# Side-chain changes in a nanobody against an Arthrobacter ANTAR domain

A histidine at the end of a helix marks one edge of a leucine-rich site on the target, an ANTAR domain-containing protein from Arthrobacter. The site continues along a second helix and into a proline-containing tail. All structures here are computed, and every statement about binding rests on a prediction rather than a measurement.

Target sequence: MRGSIMETYPFVDAGMWELKYQELLLRFEQERAKVGQLYEALASRDVIGQAKGVLMERHRLDADSAFQLLMLASSRTNLKLHEVARKLVTTGVLVAPEP

Starting nanobody (VHH): QVQLVESGGGLVQAEGSLRLSCLVSGDISNFIYLGWYRQAPGKQREFVARILSSGSIEYADSVRGRFTISKDNSKKTLYLQMGSLQPEDTAVYYCRLLTLYDYWGQGTQVTVSS

The two are predicted to dock like this:
């Protein structure tokens, strides 16, 4: 039977290639997720820095006080800090609950 | 709501002293700073002194060494102790509270005669 030609080929070698392939796929997906997380972190830091600059100019604040104000807005609205920062940068409005 | 009410202004002789008070009504647990500003006739409002929520204190150069800002949390009162007063200190003095919102008092007149 010519269907047994794979018997001259080590089954351990074929099994090793399959395990290597699956391992590589797993590593690729893990690295893709890492890159995505790093891009999100970078974008968040950038927009928070921009928002701090807006508040520093608007209120004559130092960077620490401007950051405190962003954190206060984030806490009182239950929005993530980068979401508050993005809204400020794009609209000029620092989100806040009604007084 | 938050309200600020200044008091303690008046007429004082040069080299005299005066203490301003600012009573804060409402919740101030999340403030960024409390401060004093002043506006002399024909001039723009200018910074005098402030206390940041960190406890740090800042003064304008023109008042450093002569004025002392302080607060009493139990009385919800901000103070400005003004010493060695000069005619150029004549102004309306305003209390300011910065939170998520920007609050100002109505002001108290300080007049320093020569």
């Amino acid at each position: 039977m010519r269907g047994s030609i794979m018997e001259t080929y080590p089954f351990v070698d074929a099994g090793m290639w399959e395990l290597k392939y699956q391992e590589l796929l797993l590593r690729f997906e893990q690295e893709r997720a890492k890159v995505g997380q790093l891009y999100e972190a970078l974008a968040s830091r950038d927009v928070i820095g921009q928002a701090k600059g807006v508040l520093m100019e608007r209120h004559r604040l130092d960077a620490d006080s401007a950051f405190q104000l962003l954190m206060l807005a984030s806490s009182r609205t239950n929005l993530k800090l980068h979401e508050v920062a993005r809204k400020l940068v794009t609209t000029g409005v620092l989100v806040a609950p009604e007084p | 709501q938050v309200q600020l009410v200044e008091s303690g202004g008046g007429l004082v002789q040069a080299e005299g002293s005066l203490r301003l008070s600012c009573l804060v009504s409402g919740d101030i647990s999340n403030f960024i700073y409390l401060g004093w500003y002043r506006q002399a006739p024909g001039k723009q409002r200018e910074f005098v002194a402030r206390i940041l929520s960190s406890g740090s204190i800042e003064y304008a150069d023109s008042v450093r060494g002569r004025f002392t800002i302080s607060k009493d949390n139990s009385k919800k009162t901000l103070y400005l102790q003004m010493g060695s007063l000069q005619p150029e200190d004549t102004a309306v003095y305003y209390c300011r509270l910065l939170t998520l919102y920007d609050y100002w008092g109505q002001g108290t007149q300080v007049t320093v005669s020569s």

Residues are numbered sequentially along each chain, without an antibody numbering scheme. Each step alters the parent, meaning the best design so far, and is compared with it.

## CDR3 and the target's tail

Step 1 is Y101->M. In the parent, this CDR3 tyrosine rests against target A96 and P99 and hydrogen-bonds to the backbone of target P97. The change compromises predicted affinity. Methionine holds no stable contact, which suggests that a flexible, nonpolar chain cannot replace a flat ring with a polar tip.

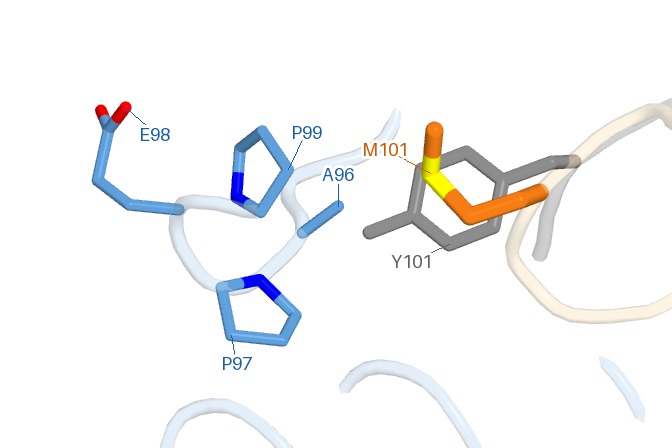
Y101->M beside target A96, P97, E98 and P99, with the old side chain gray, the new one orange and target residues blue. Each close-up shows one of several predicted models, with close polar atoms joined by dashes; some don't hold up in repeat predictions, and the text doesn't count them.

Step 2, Y101->N, replaces the same tail-binding tyrosine with a small amide. The variant is expected to associate less readily than the parent. Asparagine can form hydrogen bonds but makes no lasting contact here, probably because it lacks tyrosine's reach and surface.

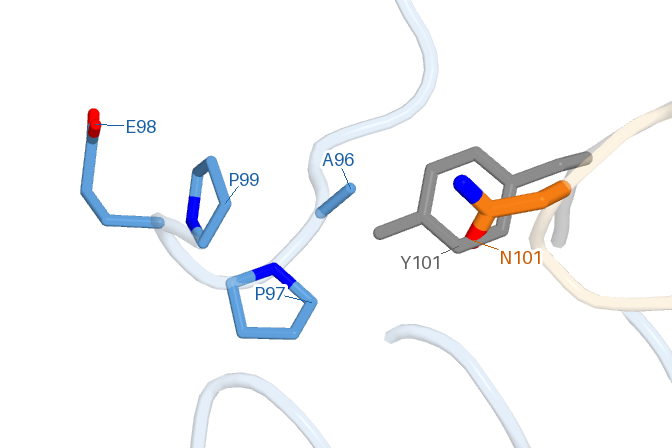
Y101->N with target residues A96 to P99.

## CDR2 and the helix face

Step 3 is L52->F/S53->R. Binder L52 grazes target S65, and binder S53 hydrogen-bonds to target Q68. Predicted affinity is similar, and the parent is retained. Phenylalanine brushes target L61 and S65, while arginine finds no steady partner. Either the lost hydrogen bond contributes little or the other change offsets it.

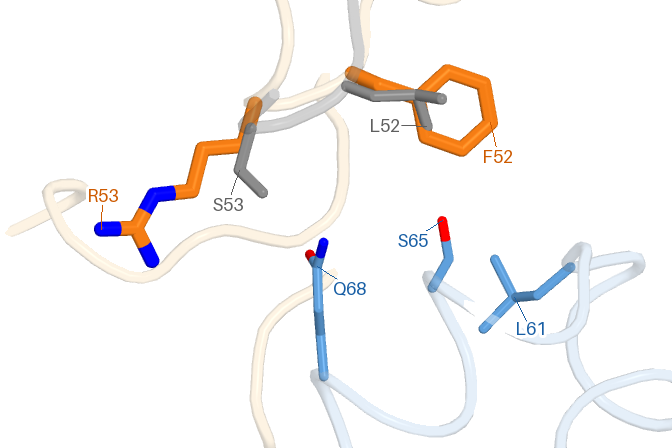
L52->F/S53->R near target L61, S65 and Q68.

## CDR3 and CDR1 across the site

Step 4 is R96->V/L98->P in CDR3. Binder R96 lies at the fringe of target H59, and binder L98 sits against target H59 and L61. The pair likely makes a far looser binder, and the complex cannot be modelled with confidence. Proline removes leucine's reach and constrains the backbone, while valine removes a long, charged side chain. Either could be responsible.

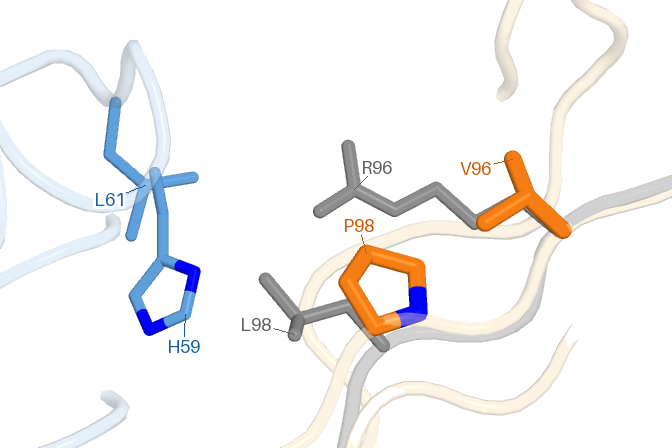
R96->V/L98->P laid onto the parent's pose, with target H59 and L61.

Step 5, Y101->L, returns to the tyrosine that contacts target A96, P97 and P99. The change reduces predicted affinity and leaves the binding geometry uncertain. As with methionine, hydrophobic bulk alone appears insufficient against the tail.

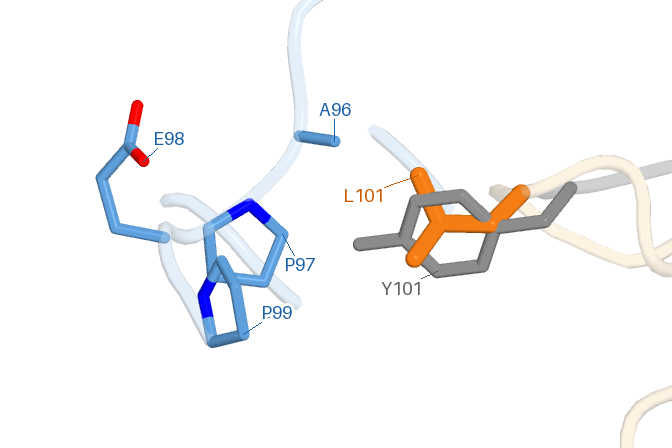
Y101->L alongside target A96, P97, E98 and P99.

Step 6, Y101->A, trims that tail-contacting side chain to a methyl group. The variant is predicted to associate less readily. Alanine has no persistent contact, consistent with the tyrosine side chain itself contributing to binding.

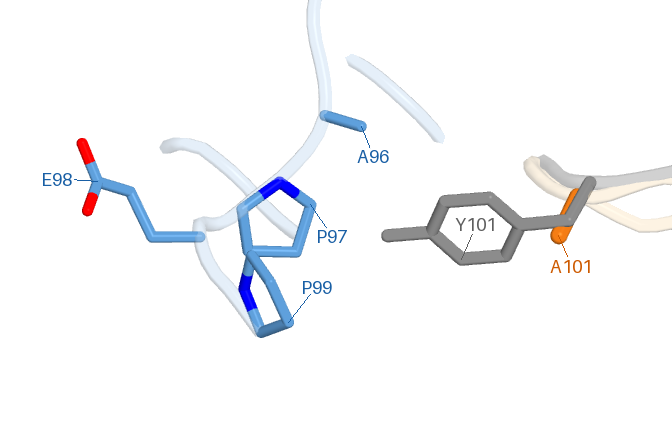
Y101->A and the target tail from A96 to P99.

Step 7 is I32->E/L100->I. Binder I32, in CDR1, meets target L61, Q68 and L69, and binder L100, in CDR3, meets target L72, A73, R76 and A96. Computed affinity is lower, and no reliable pose emerges. Placing a carboxylate among leucines is a plausible cost, although the effect of isoleucine is not separated from it.

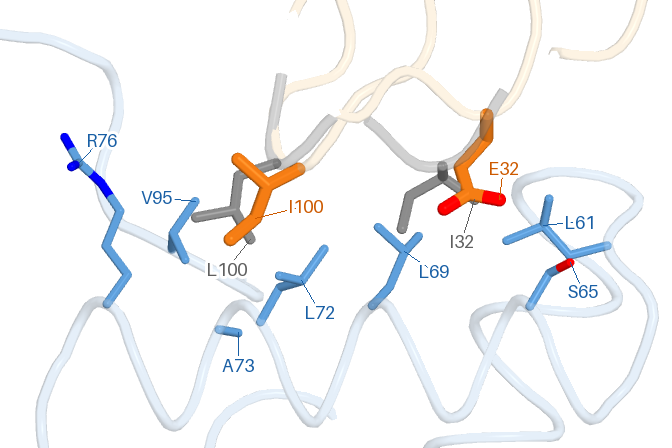
I32->E/L100->I among target L61, S65, L69, L72, A73, R76 and V95.

Step 8 is Y33->H, at a CDR1 tyrosine that leans on target L61. It likely makes a looser binder. Histidine keeps the L61 contact and both touches and hydrogen-bonds to target S65. Binder I32 also reaches S65, and binder R96 bonds to the target H59 backbone. However, binder N30 loses target L72, and binder E58 comes close to the like-charged target D62. These drawbacks, or a more polar ring beside leucine, may outweigh the new bonds.

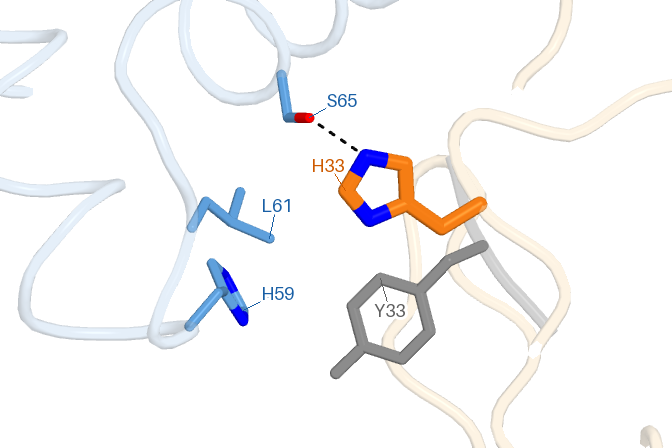
Y33->H with target H59, L61 and S65.

## CDR2 and CDR3 along the helix

Step 9 is S53->L/L100->W. It replaces the serine bonded to target Q68 and the leucine lying against target L72, A73, R76 and A96. The changes severely compromise predicted affinity, and the binder's placement is unresolved. Both side chains grow, so crowding is a reasonable but unconfirmed explanation.

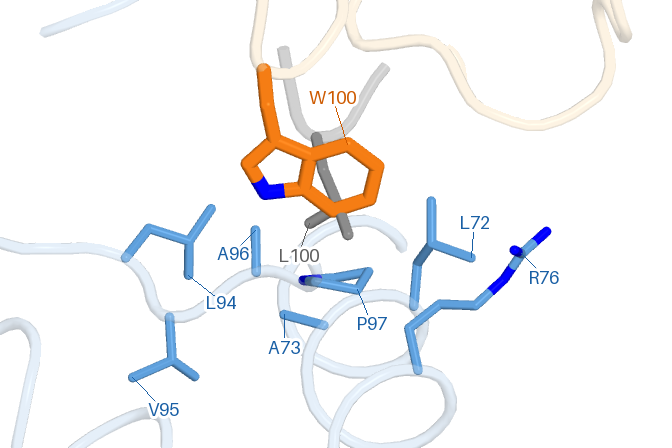
The L100->W change with target L72, A73, R76 and L94 to P97.

Step 10, S53->P/L100->Y, alters the same residues, which face target Q68 and the patch around target L72. The variant is expected to associate less readily, again without a dependable structure. Tyrosine may be too large for the patch, or proline may distort CDR2. Because step 3 tolerates loss of the serine's hydrogen bond, that loss alone is an unconvincing cause.

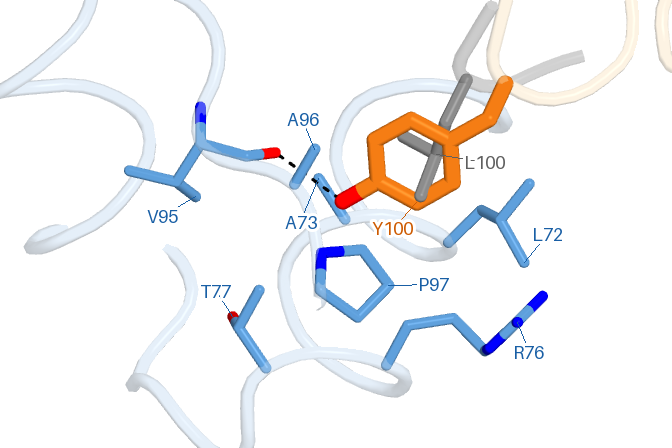
The L100->Y change with target L72, A73, R76, T77 and V95 to P97.

## CDR3 between the histidine and the tail

Step 11 is Y101->V, at the tyrosine lying along target A96, P97 and P99. Predicted affinity is lower, and the pose is uncertain. Short and nonpolar, valine probably supplies neither the ring's surface nor its hydrogen bond.

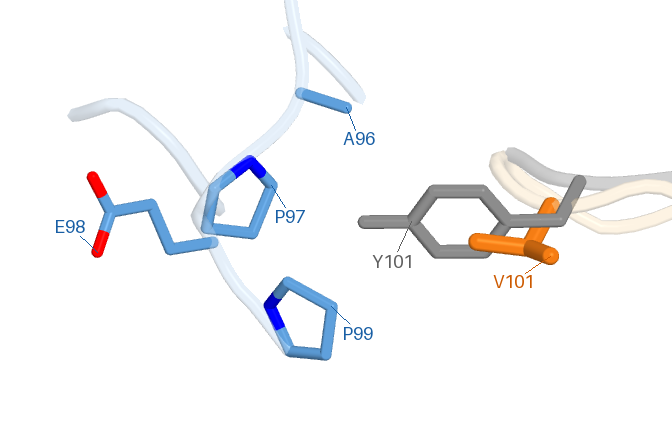
Y101->V next to target residues A96 to P99.

Step 12, L98->E/Y101->W, changes both the leucine against target H59 and L61 and the tyrosine against the tail. It likely makes a much looser binder, with no trustworthy model of the complex. A charge beside target L61 could be costly, and tryptophan may fit poorly. The pairing leaves open whether another aromatic residue could serve at binder position 101.

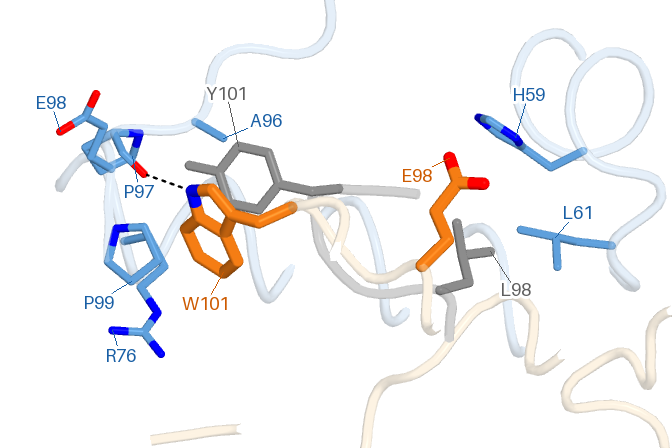
L98->E/Y101->W with target H59, L61, R76 and A96 to P99.

## Binder residues around the target's leucines

Step 13 is T99->S, at a CDR3 threonine that only skims target L69 and L72. The change boosts predicted affinity, and the variant becomes the parent. Serine makes the same marginal contacts, so these do not explain the gain.

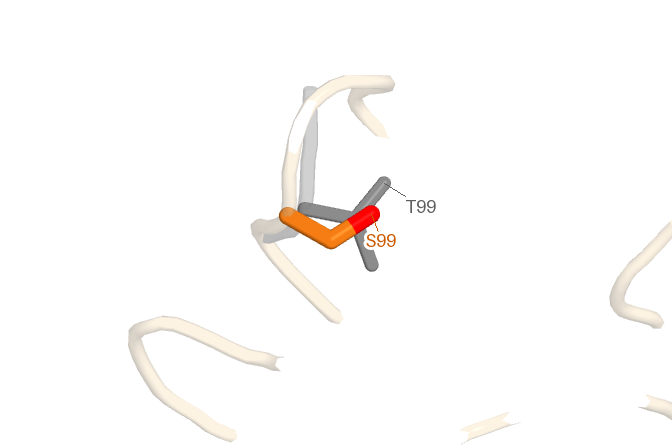
T99->S, with no target residue close enough to be drawn.

Step 14, Y33->F, removes the hydroxyl from the ring resting on target L61. The variant is predicted to associate more readily and is carried forward with S99. Phenylalanine preserves the L61 contact. Together with the histidine result, this suggests that a nonpolar ring suits the leucine surface better than a polar one.

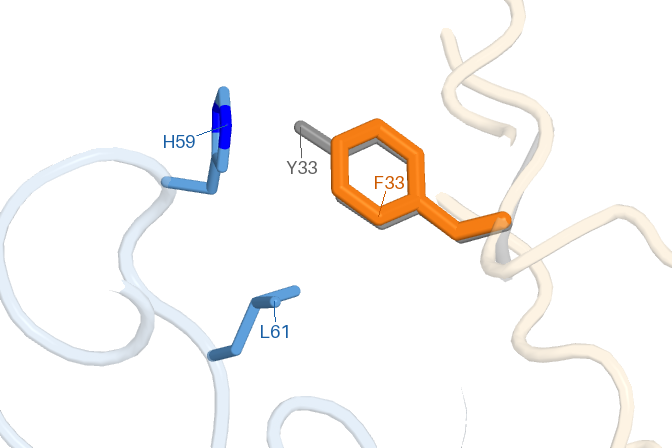
Y33->F beside target H59 and L61.

Step 15 is L52->M/L100->V. Binder L52 lightly contacts target D62 and S65 in this parent, and binder L100 lies against target L72, A73, R76 and A96. Computed affinity is higher, and both changes enter the parent. Methionine grazes target L61 and S65. Valine keeps target L72 and R76 and exchanges the alanines for target V95. Binder I32 also gains target L72, and binder R50 bonds to the target H59 backbone. A smaller residue at position 100 may let the loops settle more closely, but neither change is tested alone.

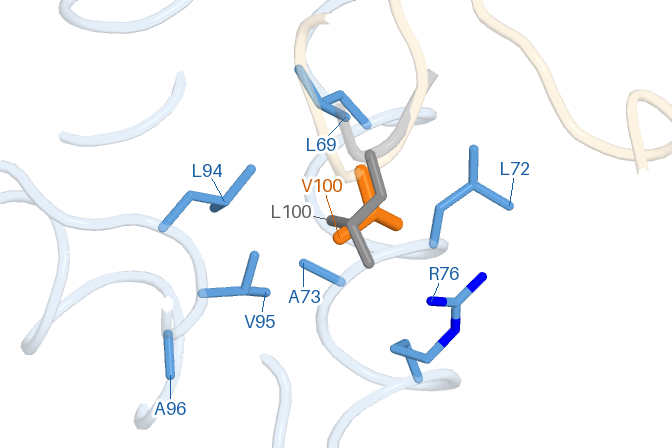
The L100->V change with target L69, L72, A73, R76 and L94 to A96.

Step 16, S99->T, restores threonine where serine skims target L69 and L72. The binder is likely neither tighter nor looser, so the parent keeps serine. Threonine brushes only target L69, and binder V100 adds a contact with target A73. Serine's earlier advantage may therefore depend on the surrounding sequence.

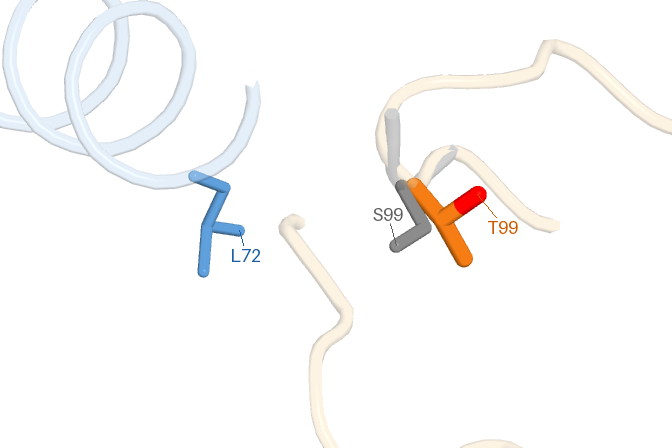
S99->T near target L72.

## The resulting interface

The best design comes from step 15 and carries Y33->F/L52->M/T99->S/L100->V. Its predicted binding is far better than that of the starting nanobody, and its interface is modelled with confidence.

Best design: QVQLVESGGGLVQAEGSLRLSCLVSGDISNFIFLGWYRQAPGKQREFVARIMSSGSIEYADSVRGRFTISKDNSKKTLYLQMGSLQPEDTAVYYCRLLSVYDYWGQGTQVTVSS

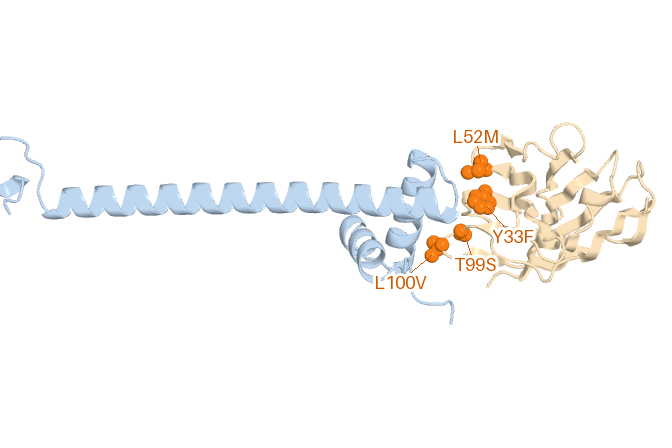
The whole complex, with the target pale blue, the binder pale orange and side chains that differ from the start as orange spheres.

## What the target favors

The predictions favor a nonpolar center with hydrogen bonds around it. Binder I32, F33 and L98 gather around target L61, with I32 extending to target Q68, L69 and L72. Binder N30 and V100 also cover L72, and V100 reaches target R76 and V95. At the rim, binder R50 bonds to the backbone of target H59 and R60, binder R96 to H59, and binder S53 to Q68.

Tyrosine is the preferred residue at binder position 101, where every single replacement tried lowers predicted affinity. In the best design it lies against target V95, P97 and E98 and bonds to the target A96 backbone. Binder Q1 and Y103 also engage target E98.

The models further favor phenylalanine over tyrosine or histidine at binder position 33, and are compatible with a compact aliphatic residue at 100 and either serine or threonine at 99. Binder positions 52 and 53 appear to tolerate some variation. Acidic residues at 32 or 98, proline at 53 or 98, and large rings at 100 are best avoided, although that evidence comes only from paired changes.